Q: The target is a Ref family recombination enhancement nuclease from Xanthomonadaceae.

Target sequence: MKRGRSTGNQTVEEAAWIRDVKKIGCLCCMAKGYRWDEDGPLAEAHHLLSGGIRRGHLFTVGLCAWHHRGVKAVDGWSIPMHRRKLGPSLMDGSVTFRAAFGDDESLLGWQRELVKAHRRAAA

Starting minibinder: MRRERNMREFLEALRADPELMEAGRELARRRGYDPDNEEYVAIVTLMMFASRAGGDAPAEEQVRRYREWLRRSQ

In silico complex, binder last:
């Protein structure tokens, strides 16, 4: 039986990371000045790659369905409106996406600082 | 990492400059983030003006860019 390219079993630390990444919300929406609560577009865990292979659960960033998959994430907005207001999606091409939001290491760096801040606020 | 150090130094610069911190809190407030979470304020502020490649610049350069960005955005 084949389960696709999932990341497999998670440690407690990895599960906590993924939970926090999703709770914090989409990094790219955040960079455009949008914050989505429980009723807005949820962040998906986007697994960063090295040589075409997922790097692991701690190498994930939160992206909404628009930024991650290029599909409508905000009710009532057209696809052109998503692109105009939220910037490009990954599906618009990696060069275009990186020009707007930075490369994988930049995004991971932002994600790590946001997780630290999130955990300190929860403590 | 260099990003982490630069972000912490930027936060310290905001904490030392109440005018810059308050501008960041107002940006956070307008965007629905908690303006009292200074770490979020610093991070989100940097993400908004430095999203392309600016996050790795030294804190003093980030502060200069932030002042300029604020002037143009007002």
């Amino acid at each position: 039986m084949k389960r696709g390219r999932s990341t497999g079993n998670q440690t407690v630390e990895e599960a906590a990371w993924i939970r926090d990444v999703k709770k914090i919300g989409c990094l790219c929406c955040m960079a455009k000045g949008y914050r989505w609560d429980e009723d807005g577009p949820l962040a998906e865990a986007h697994h960063l790659l090295s040589g075409g292979i997922r790097r692991g659960h701690l190498f994930t960033v939160g992206l909404c369905a628009w930024h991650h998959r290029g599909v409508k994430a905000v009710d009532g907005w057209s696809i052109p409106m998503h692109r105009r207001k939220l910037g490009p999606s990954l599906m618009d091409g990696s060069v275009t996406f990186r020009a707007a939001f930075g490369d994988d290491e930049s995004l991971l760096g932002w994600q790590r600082e946001l997780v630290k801040a999130h955990r300190r606020a929860a403590a | 990492m260099r990003r982490e150090r630069n972000m912490r130094e930027f936060l310290e610069a905001l904490r030392a400059d109440p005018e810059l911190m308050e501008a960041g809190r107002e940006l956070a407030r307008r965007r629905g983030y908690d303006p009292d979470n200074e770490e979020y304020v610093a991070i989100v502020t940097l993400m908004m003006f430095a999203s392309r490649a600016g996050g790795d610049a030294p804190a003093e350069e980030q502060v200069r860019r932030y002042r300029e960005w604020l002037r143009r955005s007002q």

All structures and binding outcomes discussed here are computed predictions, not measurements.

What happens when the binder takes the swaps Y33L, M47I and M48T?

A: The design ranks worse than the start, which stays as the reference. In the starting binder, M47 on helix 3 nestles among target L27, M30, A31, W110 and L114, loop residue Y33 leans on target M30, and M48 only grazes the target. The new contacts cannot be modelled reliably. Branched isoleucine may fit less well than flexible methionine, but no swap is isolated.

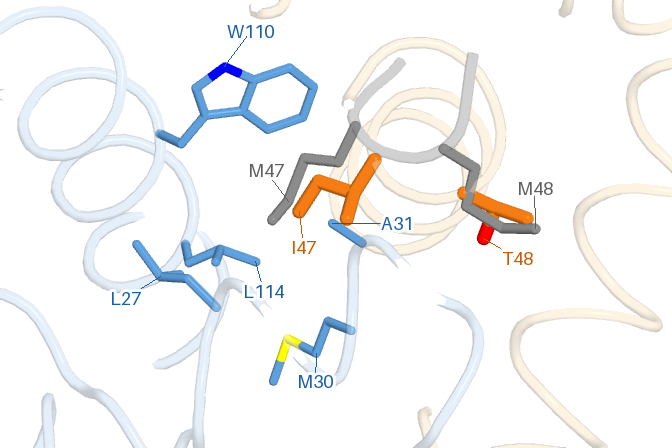
Binder swaps M47I and M48T are shown with target L27, M30, A31, W110 and L114, with old side chains gray, new ones orange and target residues blue. The close-ups each come from a single predicted structure, whose polar contacts are dashed; some don't hold up in repeat predictions, and the text doesn't count them.

Q: What about R3P, E4R and R31M?

A: They are predicted to diminish binding. On the reference's helix 1, R3 hydrogen-bonds to target S106 and E4 forms a salt bridge with target K116. The variant's placement is uncertain, though proline cannot donate hydrogen bonds, and arginine at binder position 4 could repel that lysine.

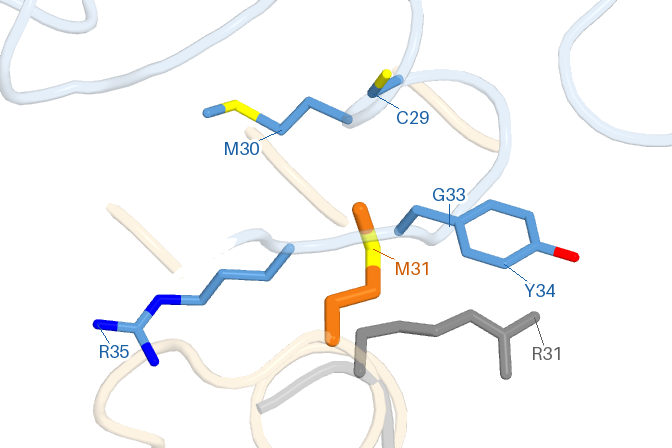
R31M is overlaid on the reference pose near target M30, G33, Y34 and R35.

Q: And R31N alone?

A: This design is expected to be a weaker binder. Binder R31, on helix 2, only brushes target G33 and R35, and the asparagine version has no dependable docking. Such faint contacts do not explain the loss.

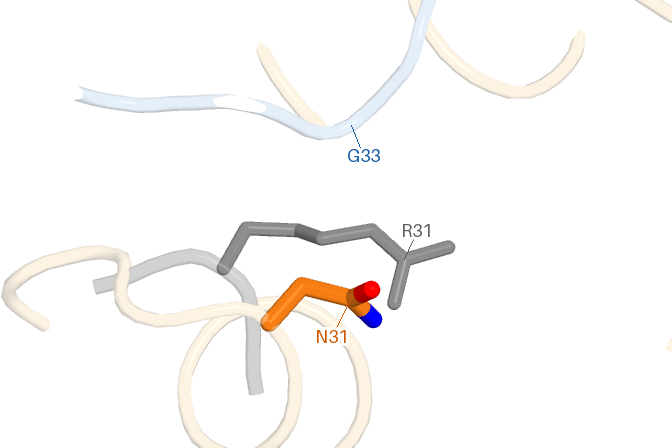
R31N is shown beside target G33.

Q: How do E4D, N37M and M47I fare?

A: Together they rank worse, with no trustworthy picture of the complex. Aspartate shortens the side chain that reaches target K116, while binder N37 has little contact to lose. M47I again alters the residue lying among target L27, W110 and L114, making it a suspect, although it never appears alone.

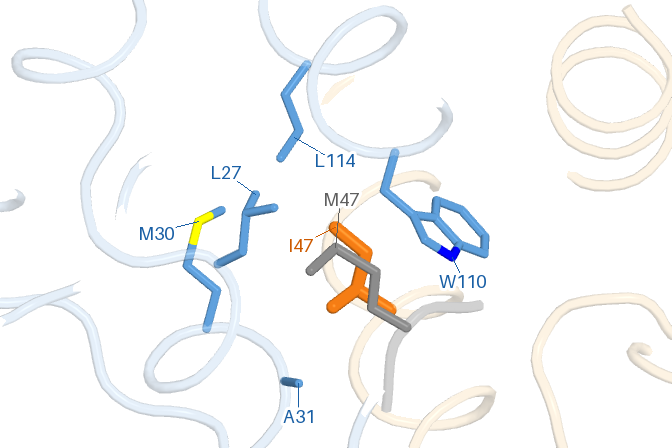
M47I is shown among target L27, M30, A31, W110 and L114.

Q: What do E4H, G32Q and Y33K do?

A: The set is predicted to be harmful. It removes the acid paired with target K116 and the ring resting on target M30, and where the replacements sit is unclear. Lysine may be a poor partner for a nonpolar methionine, and losing glycine could strain the binder's loop.

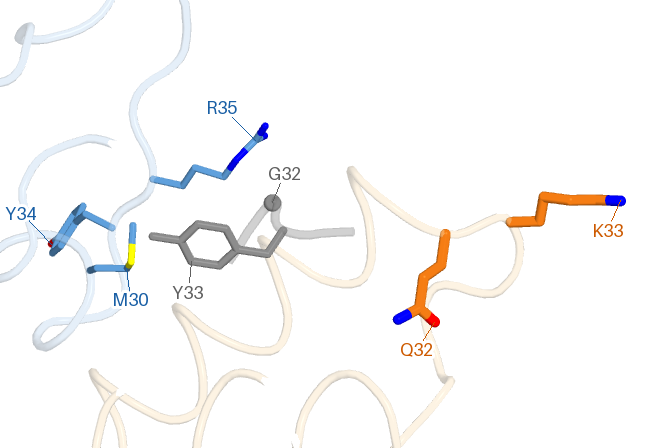
Y33K and G32Q are overlaid on the reference pose beside target M30, Y34 and R35.

Q: What comes of R3H, V44Y and R52Y?

A: The ranking is about the same, and the reference stays. Binder R3 hydrogen-bonds to target S106, V44 has no consistent partner, and R52 skims target A99, A100 and G102. The new arrangement is unresolved, but the result suggests that neither arginine is essential.

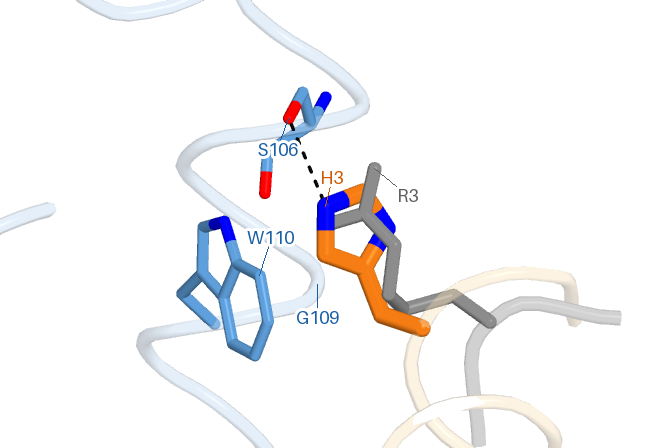
R3H is shown with target S106, G109 and W110.

Q: How does L46M do by itself?

A: It is predicted to be harmless, but brings no gain and is not kept. Binder L46 lies against target W110. Methionine is similarly nonpolar and might serve the same purpose, though its position is too uncertain to tell.

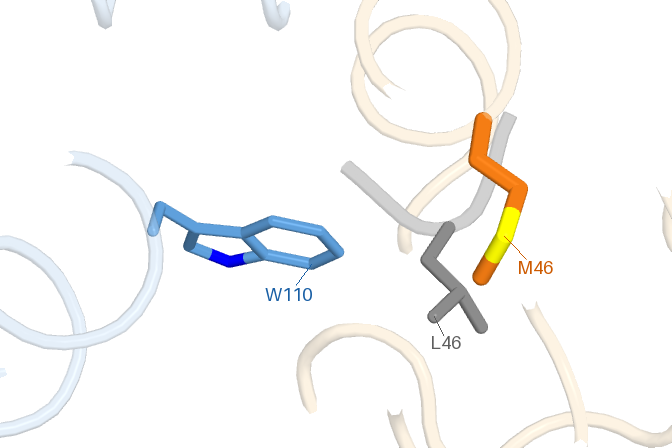
L46M is shown next to target W110.

Q: What about R3M, S51V and R52A?

A: This design ranks far better and becomes the reference. Binder M3 gives up arginine's hydrogen bonds to target S106, still touches S106 and G109, and adds target W110. On helix 3, V51 trades serine's hydrogen bond to the target A100 backbone for packing against target A31, F101 and W110, while its own backbone hydrogen-bonds to W110. Binder A52 settles on target F101, where arginine only skimmed nearby residues. Nonpolar side chains probably suit this aromatic patch because they bury it without stranding polar groups, but the credit belongs to the set.

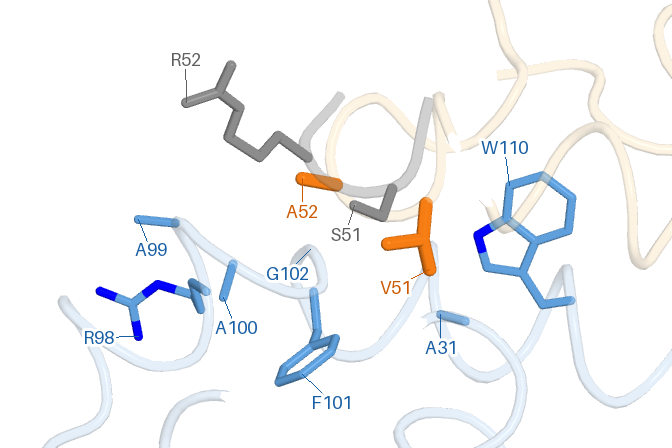
S51V and R52A are shown with target A31, A100, F101 and W110.

Q: From there, what is the effect of Y40F, V51A and G54A?

A: The design is predicted to bind much more weakly. Binder F40 keeps tyrosine's contacts with target L114 and A117 and adds I24, M30 and H118. However, A51 holds none of valine's contacts, and A54 finds no lasting partner. The binder also loses G32's backbone hydrogen bond to target R35, V44's contact with target M30 and M47's with target A31. Shrinking V51 plausibly costs more than the extra contacts at position 40 can repay.

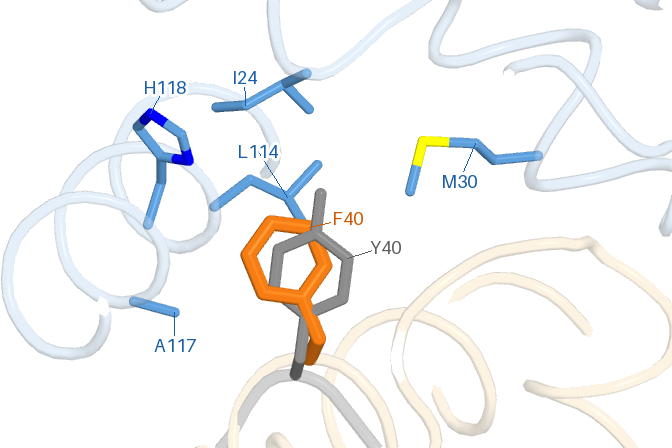
Y40F is shown among target I24, M30, L114, A117 and H118.

Q: And M7Q, G32N and L46M?

A: They rank far worse, with no reliable bound arrangement. In the reference, binder M7 and L46 both cover target W110, and the G32 backbone bonds to target R35. Since L46M alone is neutral in the starting design, suspicion falls more on placing polar glutamine by the tryptophan or replacing the loop glycine.

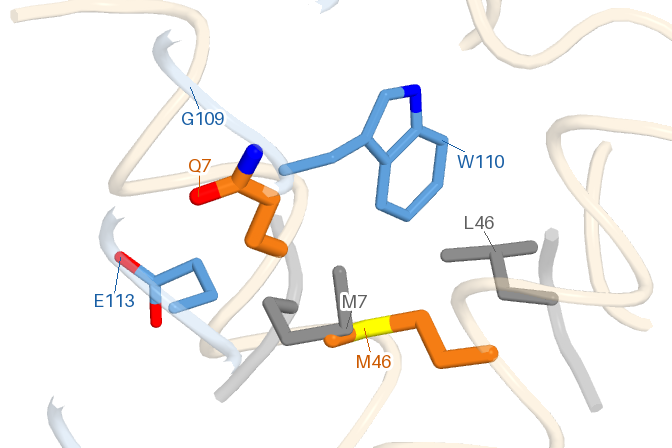
M7Q and L46M are overlaid on the reference pose with target G109, W110 and E113.

Q: Where do E4R, Y40L and V51G lead?

A: A much weaker binder is expected, and its contacts cannot be assigned. The swaps reverse the charge facing target K116, remove the ring on target L114 and A117, and delete the side chain against target A31, F101 and W110. Glycine also tends to destabilize helices. This fits an important role for binder V51 without proving it.

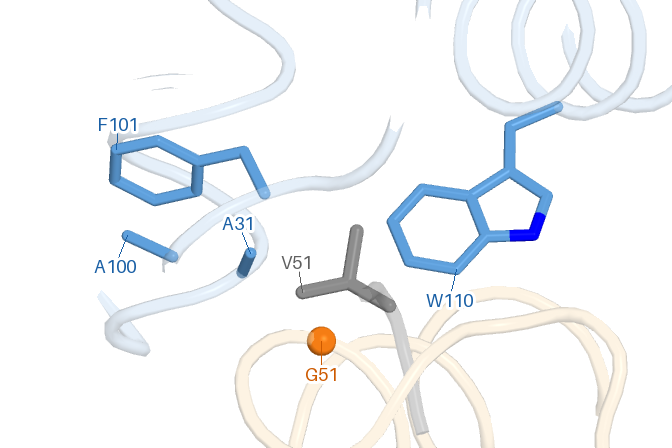
V51G is shown with target A31, A100, F101 and W110.

Q: What happens with R31A, Y33F and A53S?

A: They are predicted to boost binding, and this design becomes the reference. Binder A31 loses arginine's hydrogen bond to the target G33 backbone and only grazes target Y34 and R35. Binder F33 stays on target M30 but leaves R35. Position 53 has no steady contact either way, and binder I43 comes off target W110. These losses do not explain the gain, though a less polar environment may suit target M30.

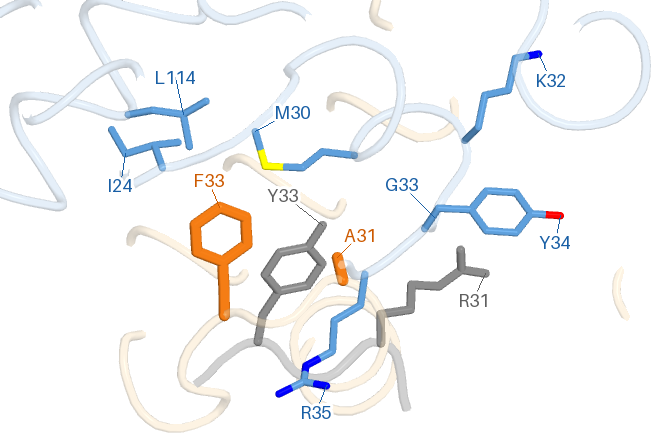
Y33F and R31A are shown near target M30, G33, Y34 and R35.

Q: What does F33L then do?

A: It ranks better and is carried forward into the reference. Leucine rests on target M30 just as phenylalanine does, and the gains lie elsewhere: binder R30 makes a backbone-to-backbone hydrogen bond with target R35, binder A31 meets target M30, and binder M48 meets target A31. The smaller side chain may let its neighbors settle closer. The first design also has L33, so its poorer ranking probably reflects the accompanying swaps or the different background.

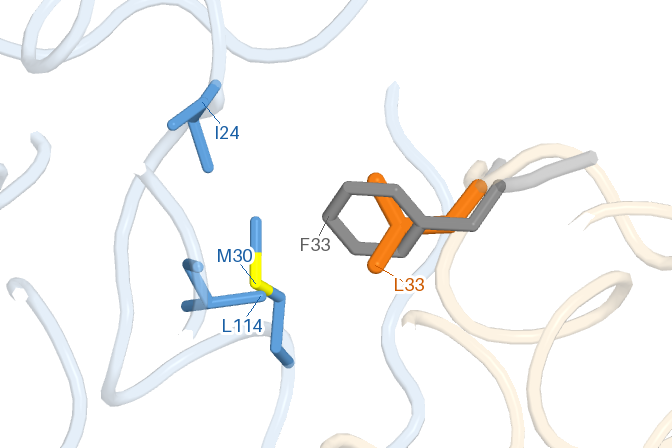
F33L is shown with target I24, M30 and L114.

Q: How about E4F, A31Y and A52K?

A: These are predicted to be very harmful. Binder E4's salt bridge to target K116 becomes impossible, and two alanines lying against target M30 and F101 give way to much larger residues. Crowding is a reasonable guess, but there is no credible model of the complex to confirm it.

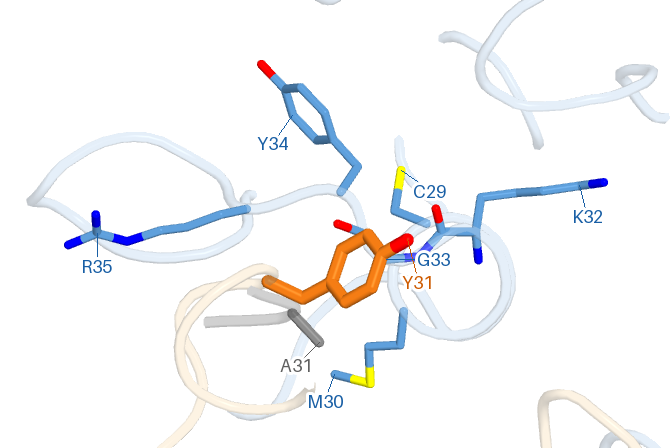
Binder swap A31Y is overlaid on the reference pose near target M30, G33, Y34 and R35.

Q: What follows from R30F, E39D and V44P?

A: Predicted binding diminishes sharply, and the binder's placement is uncertain. In the reference, the R30 backbone bonds to target R35, E39 touches target A117 and pairs with R120, and V44 hardly reaches target M30. Even with little contact to lose there, proline at position 44 could distort helix 3, which carries much of the interface.

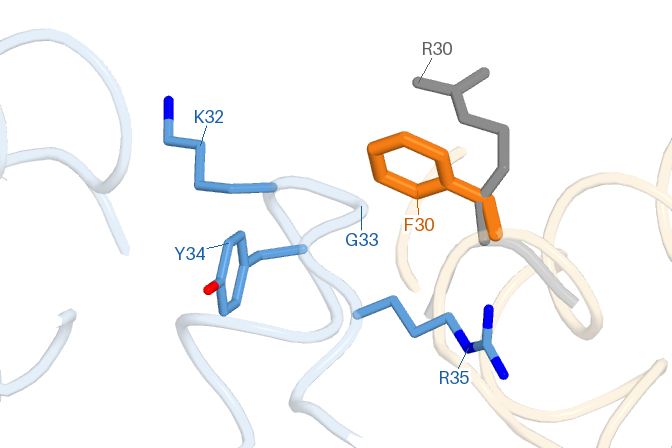
R30F is overlaid on the reference pose beside target K32, G33, Y34 and R35.

Q: And R29Y, E39D and L46S?

A: The design ranks worse, so the reference stands. Binder Y29 gains packing and a backbone hydrogen bond with target R35, which arginine only brushes. Binder D39 keeps the salt bridge to target R120 but leaves A117. Binder S46 scarcely reaches target W110, M7 loses that tryptophan too, and M3 and E4 no longer rest on target E113. Uncovering W110 may be the main cost, consistent with nonpolar methionine being tolerated at position 46.

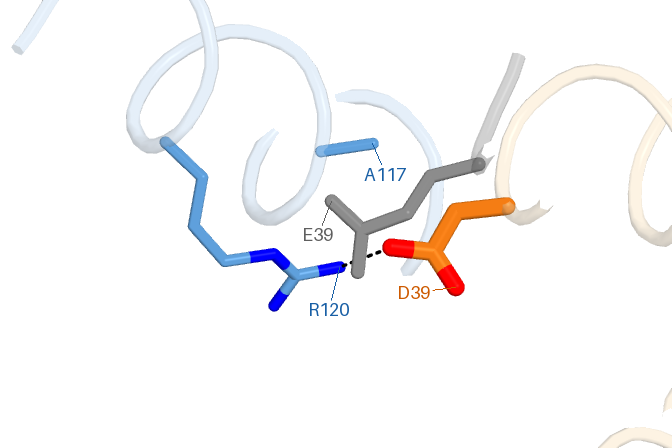
E39D is shown with target A117 and R120.

Q: Which design is best overall?

A: The one produced by F33L, which ranks far better than the start and has a confidently predicted interface. Relative to the start, it carries R3M, R31A, Y33L, S51V, R52A and A53S.

Its sequence: MRMERNMREFLEALRADPELMEAGRELARRAGLDPDNEEYVAIVTLMMFAVASGGDAPAEEQVRRYREWLRRSQ

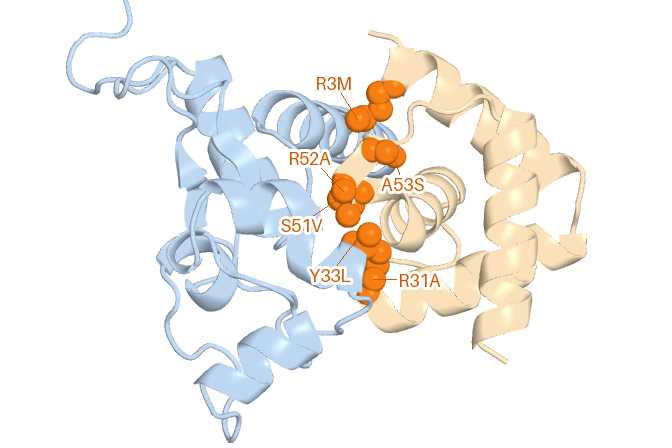
The whole final complex is shown with the target pale blue, the binder pale orange and side chains that differ from the start as orange spheres.

Q: What does this target want from a binder?

A: The predictions favor nonpolar cover for target W110 and F101. Binder M3, M7, L46, M47 and V51 surround the tryptophan, while V51 and small A52 meet the phenylalanine. Beside target M30, they favor compact nonpolar residues, binder A31 and L33. Leucine over phenylalanine at position 33 is the only gain traced to a single swap.

Along the target's last helix, binder I43 rests on E113 and L114, and binder Y40 lies against A117 and hydrogen-bonds to H118. The binder's acidic E4 and E39 pair with target K116 and R120, and its R30 backbone holds target R35.

The predictions disfavor designs that shrink V51, put polar residues at binder positions 7 or 46, replace M47 with isoleucine, remove E4 or G32, enlarge A31 and A52, or place proline in a helix. Those warnings come from combined swaps, whereas asparagine at position 31 is disfavored on its own. Extra contacts at one spot are not enough in designs that also give up packing around target W110.